The target is an XRE family transcriptional regulator.

Target sequence: MKIIKHYTPPSTSDLEALKGKLSKTGNEMAAIAGLSDGRQWRKYTGGASPRELSAQMLFFIAARLSLPEDQLDAIYQQMRELGAEIEFEPGND

Starting minibinder: MSEEIKKILEKAAEVLKSDSAEEARKYYLFLDDYYSKNSAGFSESVINLFDEYFKRFDKRAAEDQ

Predicted starting complex, target first:
């Protein structure tokens, strides 16, 4: 298993480029990132002292954007086997 | 608050009154982009004002679904 020794977070410009590529609002990006709302997302992209995106949060975003649904479902099942309770919102695109 | 920001937020208020869901989403995406590019220099009061408009656009987006 590969171990992350060094991690440099994406810049605010990198995160904005991602949002622009996806044509999503800050609120929609928050949903992808597991954040409560767009105000939380904007703490990573704006303001005088933006928060740095953790490797764990970036991994969560990247997996949800890049993996096919069956592989994502396997991850969610593993999370439940590890003791998590997960409820998804109704199938709203 | 700069004249540019006043005009941007005045337009936001107009768009929120519009019946066009397409116009509302298009302007919301513009407002998000503008905030990201410019908010490093915003005062706390300007940040809070943008957050209030973002809440209004979030509500509008939910209603338009």
């Amino acid at each position: 298993m590969k171990i992350i020794k060094h991690y440099t977070p994406p810049s605010t410009s990198d995160l904005e480029a991602l949002k622009g590529k996806l044509s999503k609002t800050g609120n929609e990006m928050a949903a992808i990132a597991g954040l409560s709302d767009g105000r939380q997302w904007r703490k990573y992209t704006g303001g005088a002292s933006p928060r740095e995106l953790s490797a764990q949060m970036l991994f969560f975003i990247a997996a949800r954007l890049s993996l096919p649904e069956d592989q994502l479902d396997a991850i969610y099942q593993q999370m439940r086997e590890l003791g998590a309770e997960i409820e998804f919102e109704p199938g709203n695109d | 608050m700069s004249e540019e920001i006043k005009k941007i937020l005045e337009k936001a208020a107009e768009v929120l009154k519009s019946d066009s869901a397409e116009e509302a989403r298009k302007y919301y995406l513009f407002l998000d982009d503008y905030y990201s590019k410019n908010s490093a220099g915003f005062s706390e009061s300007v940040i809070n004002l943008f957050d209030e408009y973002f809440k209004r656009f979030d509500k509008r987006a939910a209603e338009d679904q």

None of these binders has been made or tested, and every structure and binding effect described here is a computed prediction.

## Design 1: L29M

Following L29M, the binder is predicted to bind about as tightly as the starting design, our first template. Leu29, in binder helix 2, packs against target Lys24 and Thr25, whereas methionine shifts toward Ser23 and Lys24. Binder Asp32 also trades packing on target Thr25 for a salt bridge to Lys19. These changes may cancel out, and we keep leucine.

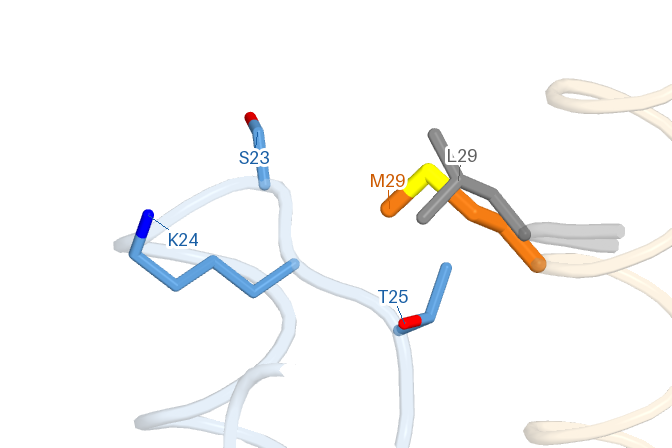
L29M beside target Ser23, Lys24 and Thr25, with the old side chain gray, the new one orange and target residues blue. Here and below, any dashes link polar atoms that lie close in one sampled model; the text follows the consensus of the predictions, so the two can differ.

## Design 2: A40L

With A40L, the modelled binder holds the target less firmly. Ala40, in binder helix 2, just grazes the target loop at Gly47 and Ala48. The leucine variant has no reliable docked structure, so crowding of that loop is only a guess. Alanine stays.

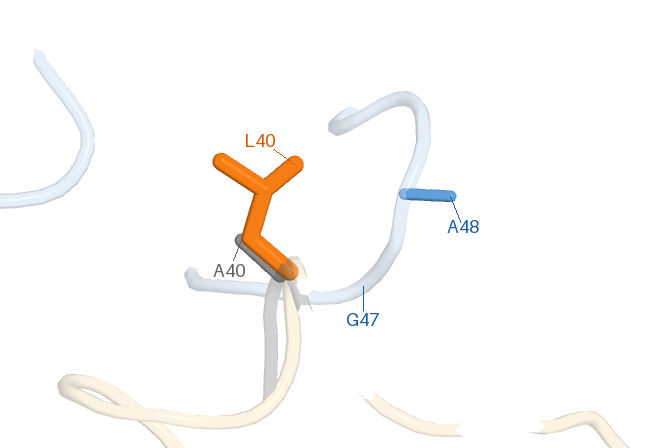
A40L near target Gly47 and Ala48.

## Design 3: D32A

Consider D32A, which is predicted to hurt binding badly. From binder helix 2, Asp32 packs against target Thr25, hydrogen-bonds to the Gly26 backbone and forms a salt bridge with Arg42. Alanine can supply neither polar interaction, which probably explains why no convincing complex emerges. The template stands.

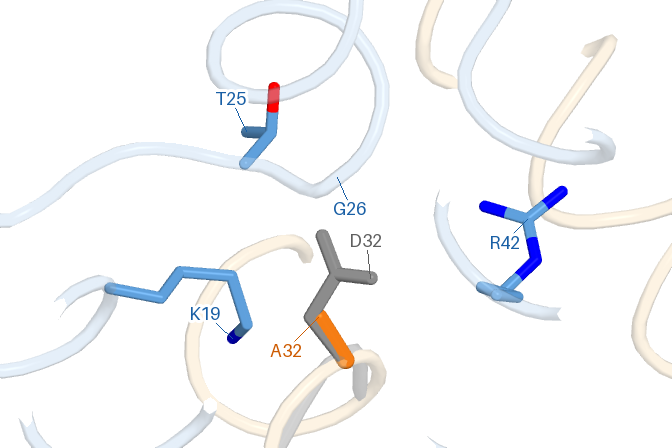
D32A laid onto the template's pose, with target Lys19, Thr25, Gly26 and Arg42.

## Design 4: D32E

D32E likely makes a much tighter binder than the template. Glutamate keeps aspartate's contacts with target Thr25, Gly26 and Arg42, and adds packing and a salt bridge with Lys19. Its extra methylene seems to let the carboxylate span the gap between these positive residues. Meanwhile, binder Ser36 moves its hydrogen bond from target Glu16 to the backbone of Thr45, a residue it now packs against. This design becomes the template.

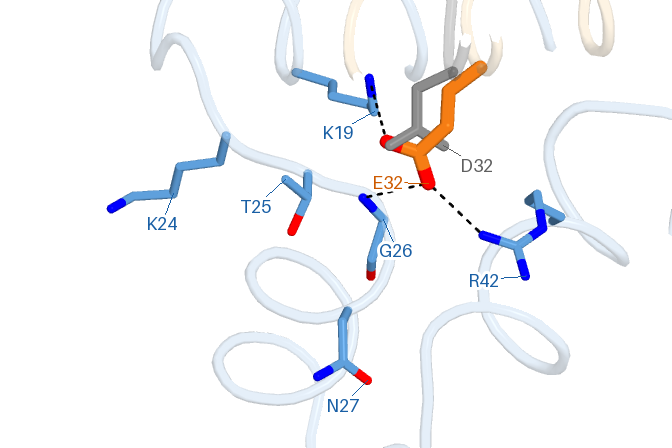
D32E among target Lys19, Lys24, Thr25, Gly26, Asn27 and Arg42.

## Design 5: L29W

Following L29W, we expect weaker binding. Tryptophan lies against target Ser23 and Lys24, giving up leucine's contact with Thr25. Binder Arg25 loses its bonds to target Ser23 and Glu28, and binder Glu32 stops packing against Lys19, although binder Asn48 gains a hydrogen bond to target Arg39. Methionine shifted similarly without penalty, so the ring's bulk may be disturbing its neighbours. Leucine remains.

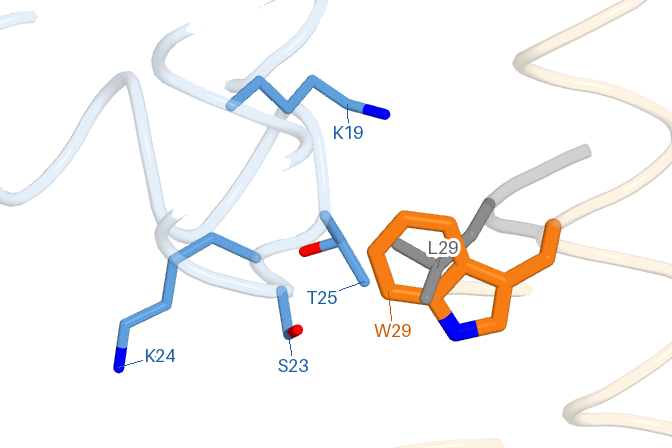
L29W with target Lys19, Ser23, Lys24 and Thr25.

## Design 6: E32Q

With E32Q, the predicted hold on the target is far weaker, and the binder finds no dependable placement. Glutamine has glutamate's length and can still hydrogen-bond, but it cannot form salt bridges with target Lys19 and Arg42. The charge itself therefore appears to matter, and we keep Glu32.

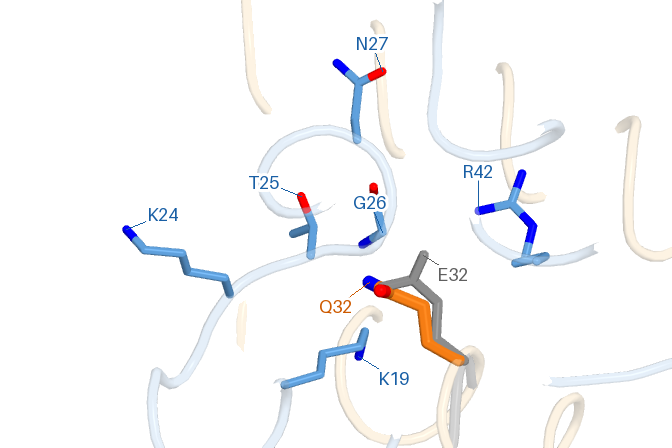
E32Q laid onto the template's pose, with target Lys19, Lys24, Thr25, Gly26, Asn27 and Arg42.

## Design 7: D51L

Let's talk about D51L. It sharply reduces predicted binding. In the template, Asp51 of binder helix 3 packs against target Arg39 and forms a salt bridge with it. Leucine loses both interactions and merely brushes target Arg42. A hydrocarbon side chain seems a poor partner for this positive patch, so the mutation is dropped.

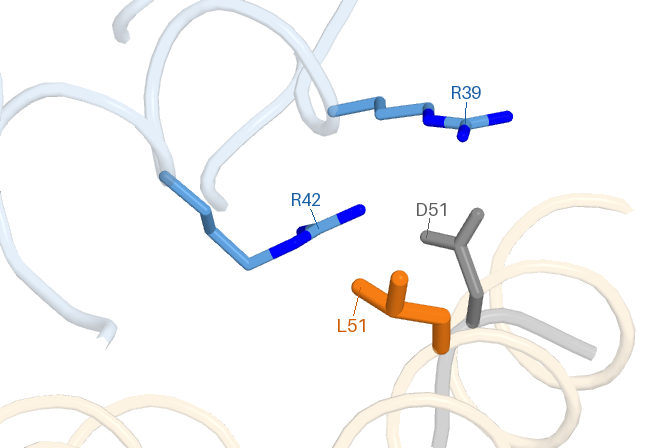
D51L beside target Arg39 and Arg42.

## Design 8: Y35R

Y35R likely makes the binder much looser, and no trustworthy complex is obtained. Tyr35, in binder helix 2, packs against target Arg42. Aromatic rings are good partners for arginine, while the mutation would put like charges side by side, a plausible source of the loss. Tyrosine stays.

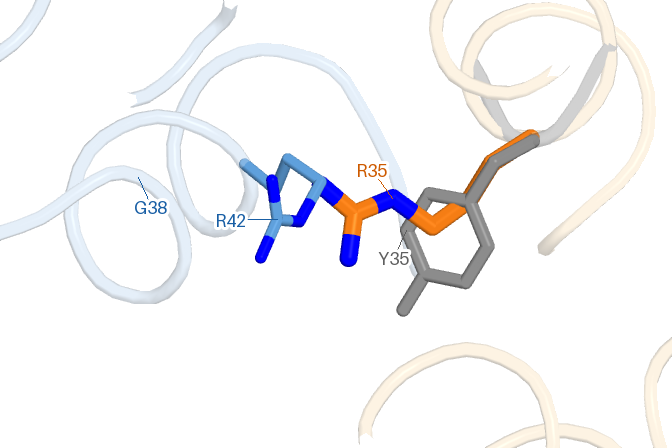
Y35R laid onto the template's pose, with target Gly38 and Arg42.

## Design 9: R25H

Following R25H, the binder is expected to bind far less tightly. Arg25, in binder helix 2, hydrogen-bonds to the target's Ser23 backbone and forms a salt bridge with Glu28. The shorter histidine only skims target Ser23 and Thr25, and binder Leu29 comes off target Lys24. This comparison alone cannot tell us whether the lost bonds or the new ring are responsible. We retain arginine.

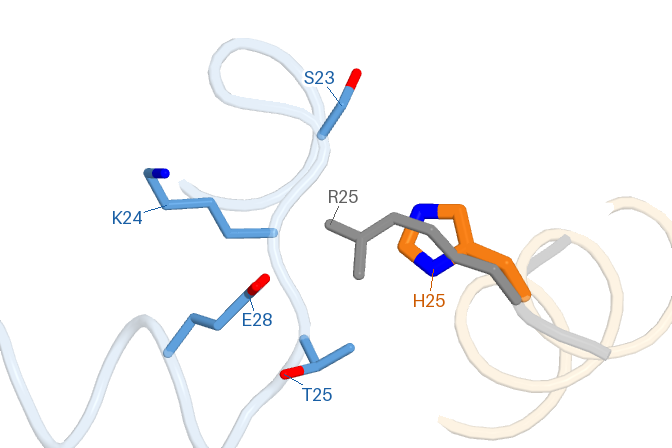
R25H near target Ser23, Lys24, Thr25 and Glu28.

## Design 10: D51N

With D51N, the computed grip loosens. Asparagine is about the size of aspartate, yet the packing and salt bridge with target Arg39 give way to faint contact with Arg39 and Arg42. The penalty is smaller than with leucine, suggesting that polarity partly substitutes for negative charge. The template is unchanged.

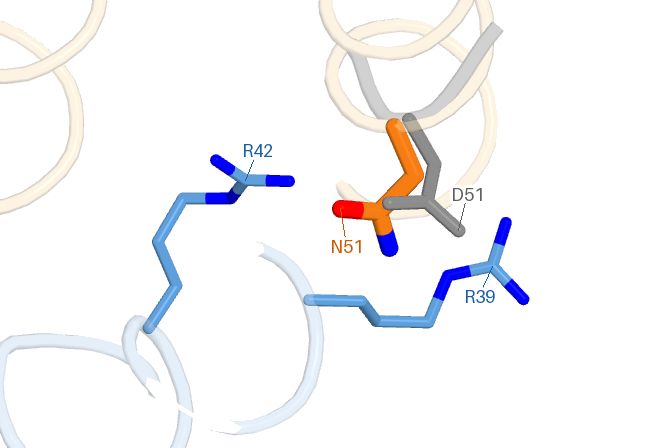
D51N beside target Arg39 and Arg42.

## Design 11: S39H

Now take S39H, which hurts binding in the prediction. Ser39, in binder helix 2, hydrogen-bonds to the backbone of target Gly47. Histidine preserves that bond and adds packing against Gly46 and Gly47, but binder Ser36 loses its hydrogen bond and packing with target Thr45. The rigid ring may fit at its neighbour's expense, so we do not adopt it.

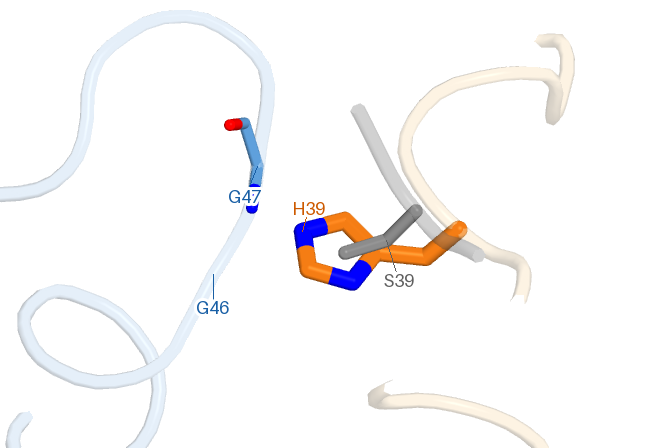
S39H at target Gly46 and Gly47.

## Design 12: R25L

R25L likely leaves the binder neither tighter nor looser. Leucine gives up arginine's bonds to target Ser23 and Glu28 and hardly reaches Thr25, while binder Leu29 again leaves target Lys24. A close approach of like charges, binder Lys55 and target Arg39, also disappears. Arginine's bonds thus seem dispensable, and the contacts do not clearly explain why histidine fares so much worse. With no gain, Arg25 stays.

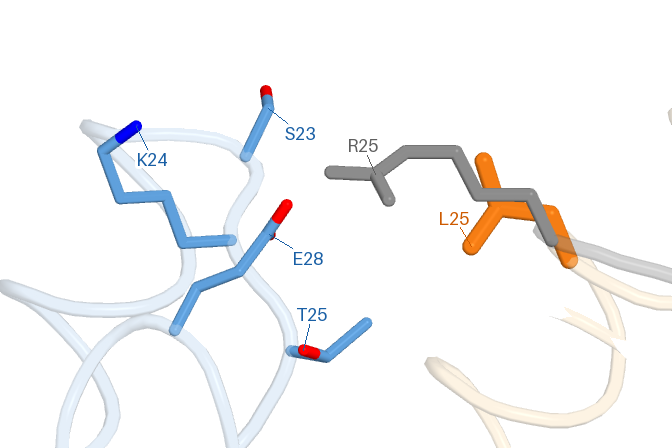
R25L near target Ser23, Lys24, Thr25 and Glu28.

## Design 13: S36A

Following S36A, predicted binding is about as tight as the template's. In binder helix 2, alanine keeps serine's packing against target Glu16 but loses the packing and backbone hydrogen bond with Thr45. Binder Lys55 again moves away from target Arg39, which may compensate. The Thr45 contact looks optional, so its loss alone is unlikely to explain S39H. We keep serine.

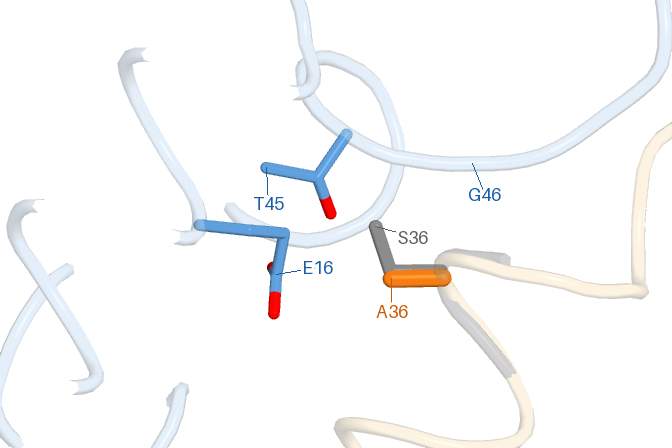
S36A with target Glu16, Thr45 and Gly46.

## Design 14: D58P

With D58P, the binder is predicted to hold on much less firmly, and its position becomes uncertain. Asp58 packs against target Asn27 from within binder helix 3. Proline lacks the backbone NH that a helix relies on, so the damage may involve the binder's fold as well as this contact. Aspartate remains.

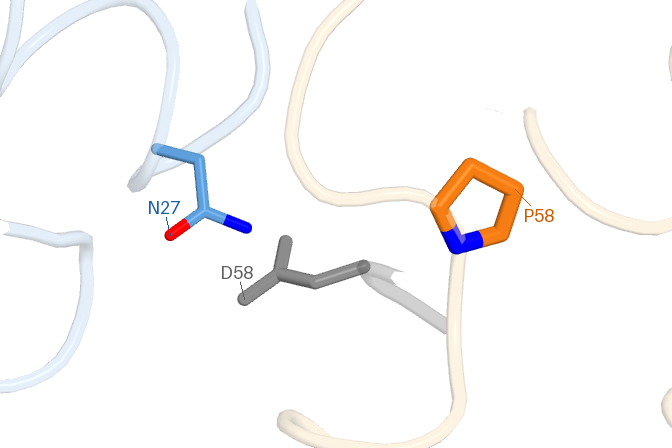
D58P beside target Asn27.

## Design 15: E32Y

Let's turn to E32Y. It greatly weakens modelled binding and yields no credible complex. Glu32 links target Lys19, Arg42 and the Gly26 backbone, whereas tyrosine is bulky and uncharged. Since alanine and glutamine also fare badly here, the missing carboxylate is the simplest explanation. The template stands.

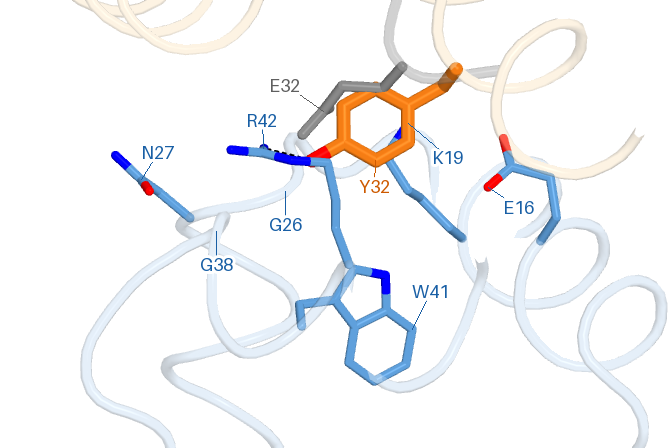
E32Y laid onto the template's pose, with target Glu16, Lys19, Gly26, Asn27, Gly38, Trp41 and Arg42.

## Design 16: F54D

F54D likely gives a far looser binder, with no well-defined docking position. Phe54, in binder helix 3, packs against target Arg42. Aspartate offers a complementary charge, but it removes the broad ring and adds another acid near binder Glu32 and Asp51. Packing seems more valuable than charge here, and we keep phenylalanine.

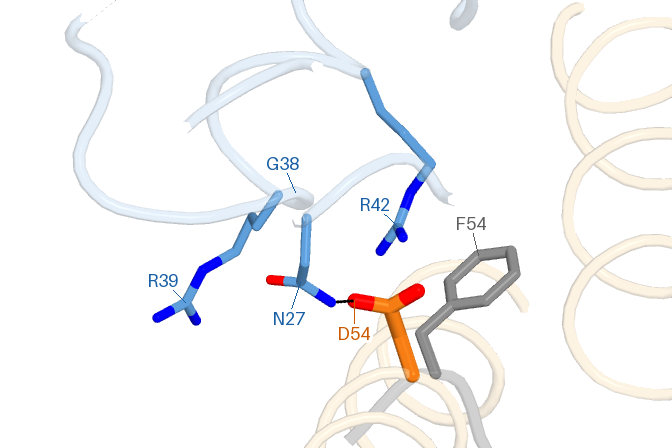
F54D laid onto the template's pose, with target Asn27, Gly38, Arg39 and Arg42.

## Design 17: S39M

Following S39M, the binder is predicted to bind more tightly. Methionine exchanges serine's hydrogen bond to target Gly47 for packing against Gly46 and Gly47. Binder Ala40 now packs against Gly47 too, and binder Ser36 hydrogen-bonds to target Glu16 and Thr45 in place of its bond to the Thr45 backbone. Glycines leave the backbone exposed, and flexible methionine may settle onto it more easily than histidine. This design becomes the template.

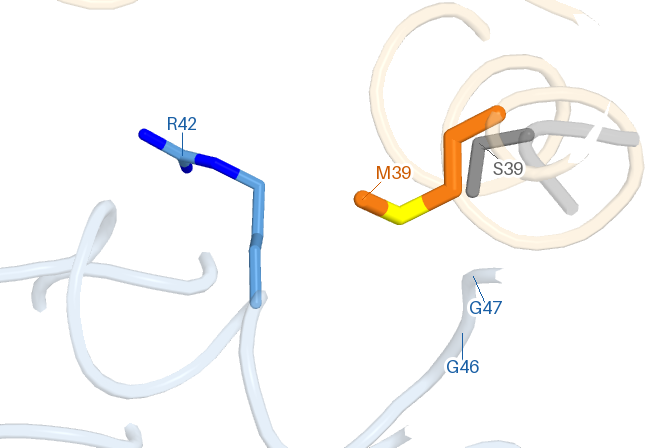
S39M with target Arg42, Gly46 and Gly47.

## Design 18: D51E

With D51E, the modelled binder holds the target more firmly. Glutamate still packs against target Arg39, but its salt bridge goes to Arg42 instead, and binder Asn48 gains a hydrogen bond to Arg39. Unlike leucine and asparagine, it preserves the charge, and its added reach probably helps the binder engage both arginines. We carry it forward.

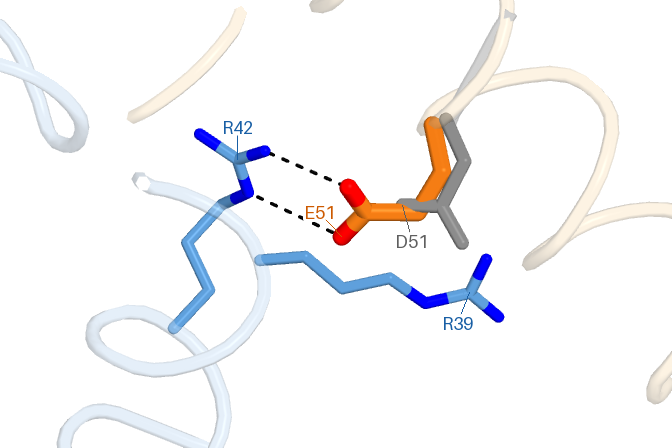
D51E beside target Arg39 and Arg42.

## What the target wants

The best design overall is D32E+S39M+D51E, predicted to bind far more tightly than the starting design.

Final sequence: MSEEIKKILEKAAEVLKSDSAEEARKYYLFLEDYYSKNMAGFSESVINLFEEYFKRFDKRAAEDQ

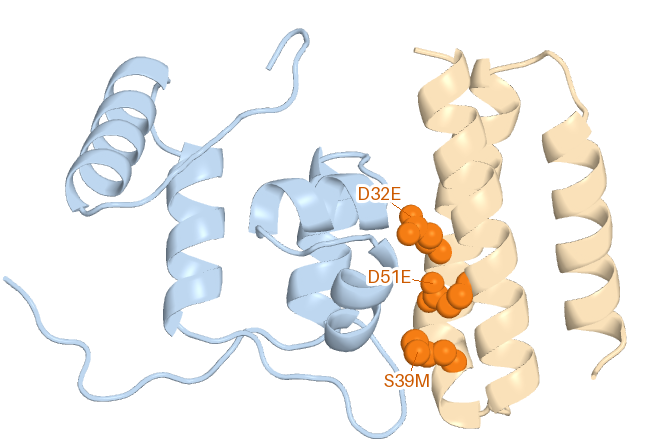
The whole final complex, with the target pale blue, the binder pale orange and the side chains that differ from the start as orange spheres.

The predictions favor acids at binder positions 32 and 51, with glutamate outperforming aspartate at both. Position 32 joins target Lys19, Gly26 and Arg42, while position 51 engages Arg39 and Arg42. They also favor keeping the binder's aromatic Tyr35 and Phe54 against target Arg42, the apparent hub of the interface. At the target's glycine loop, the preferred binder residues are a flexible methionine at 39 and a small alanine at 40.

Other binder positions are more forgiving, accepting arginine or leucine at 25, leucine or methionine at 29, and serine or alanine at 36. The predictions argue against neutralizing 32 or 51, swapping the aromatics for Arg35 or Asp54, introducing His25, Trp29, His39 or Leu40, and placing proline at 58 in helix 3.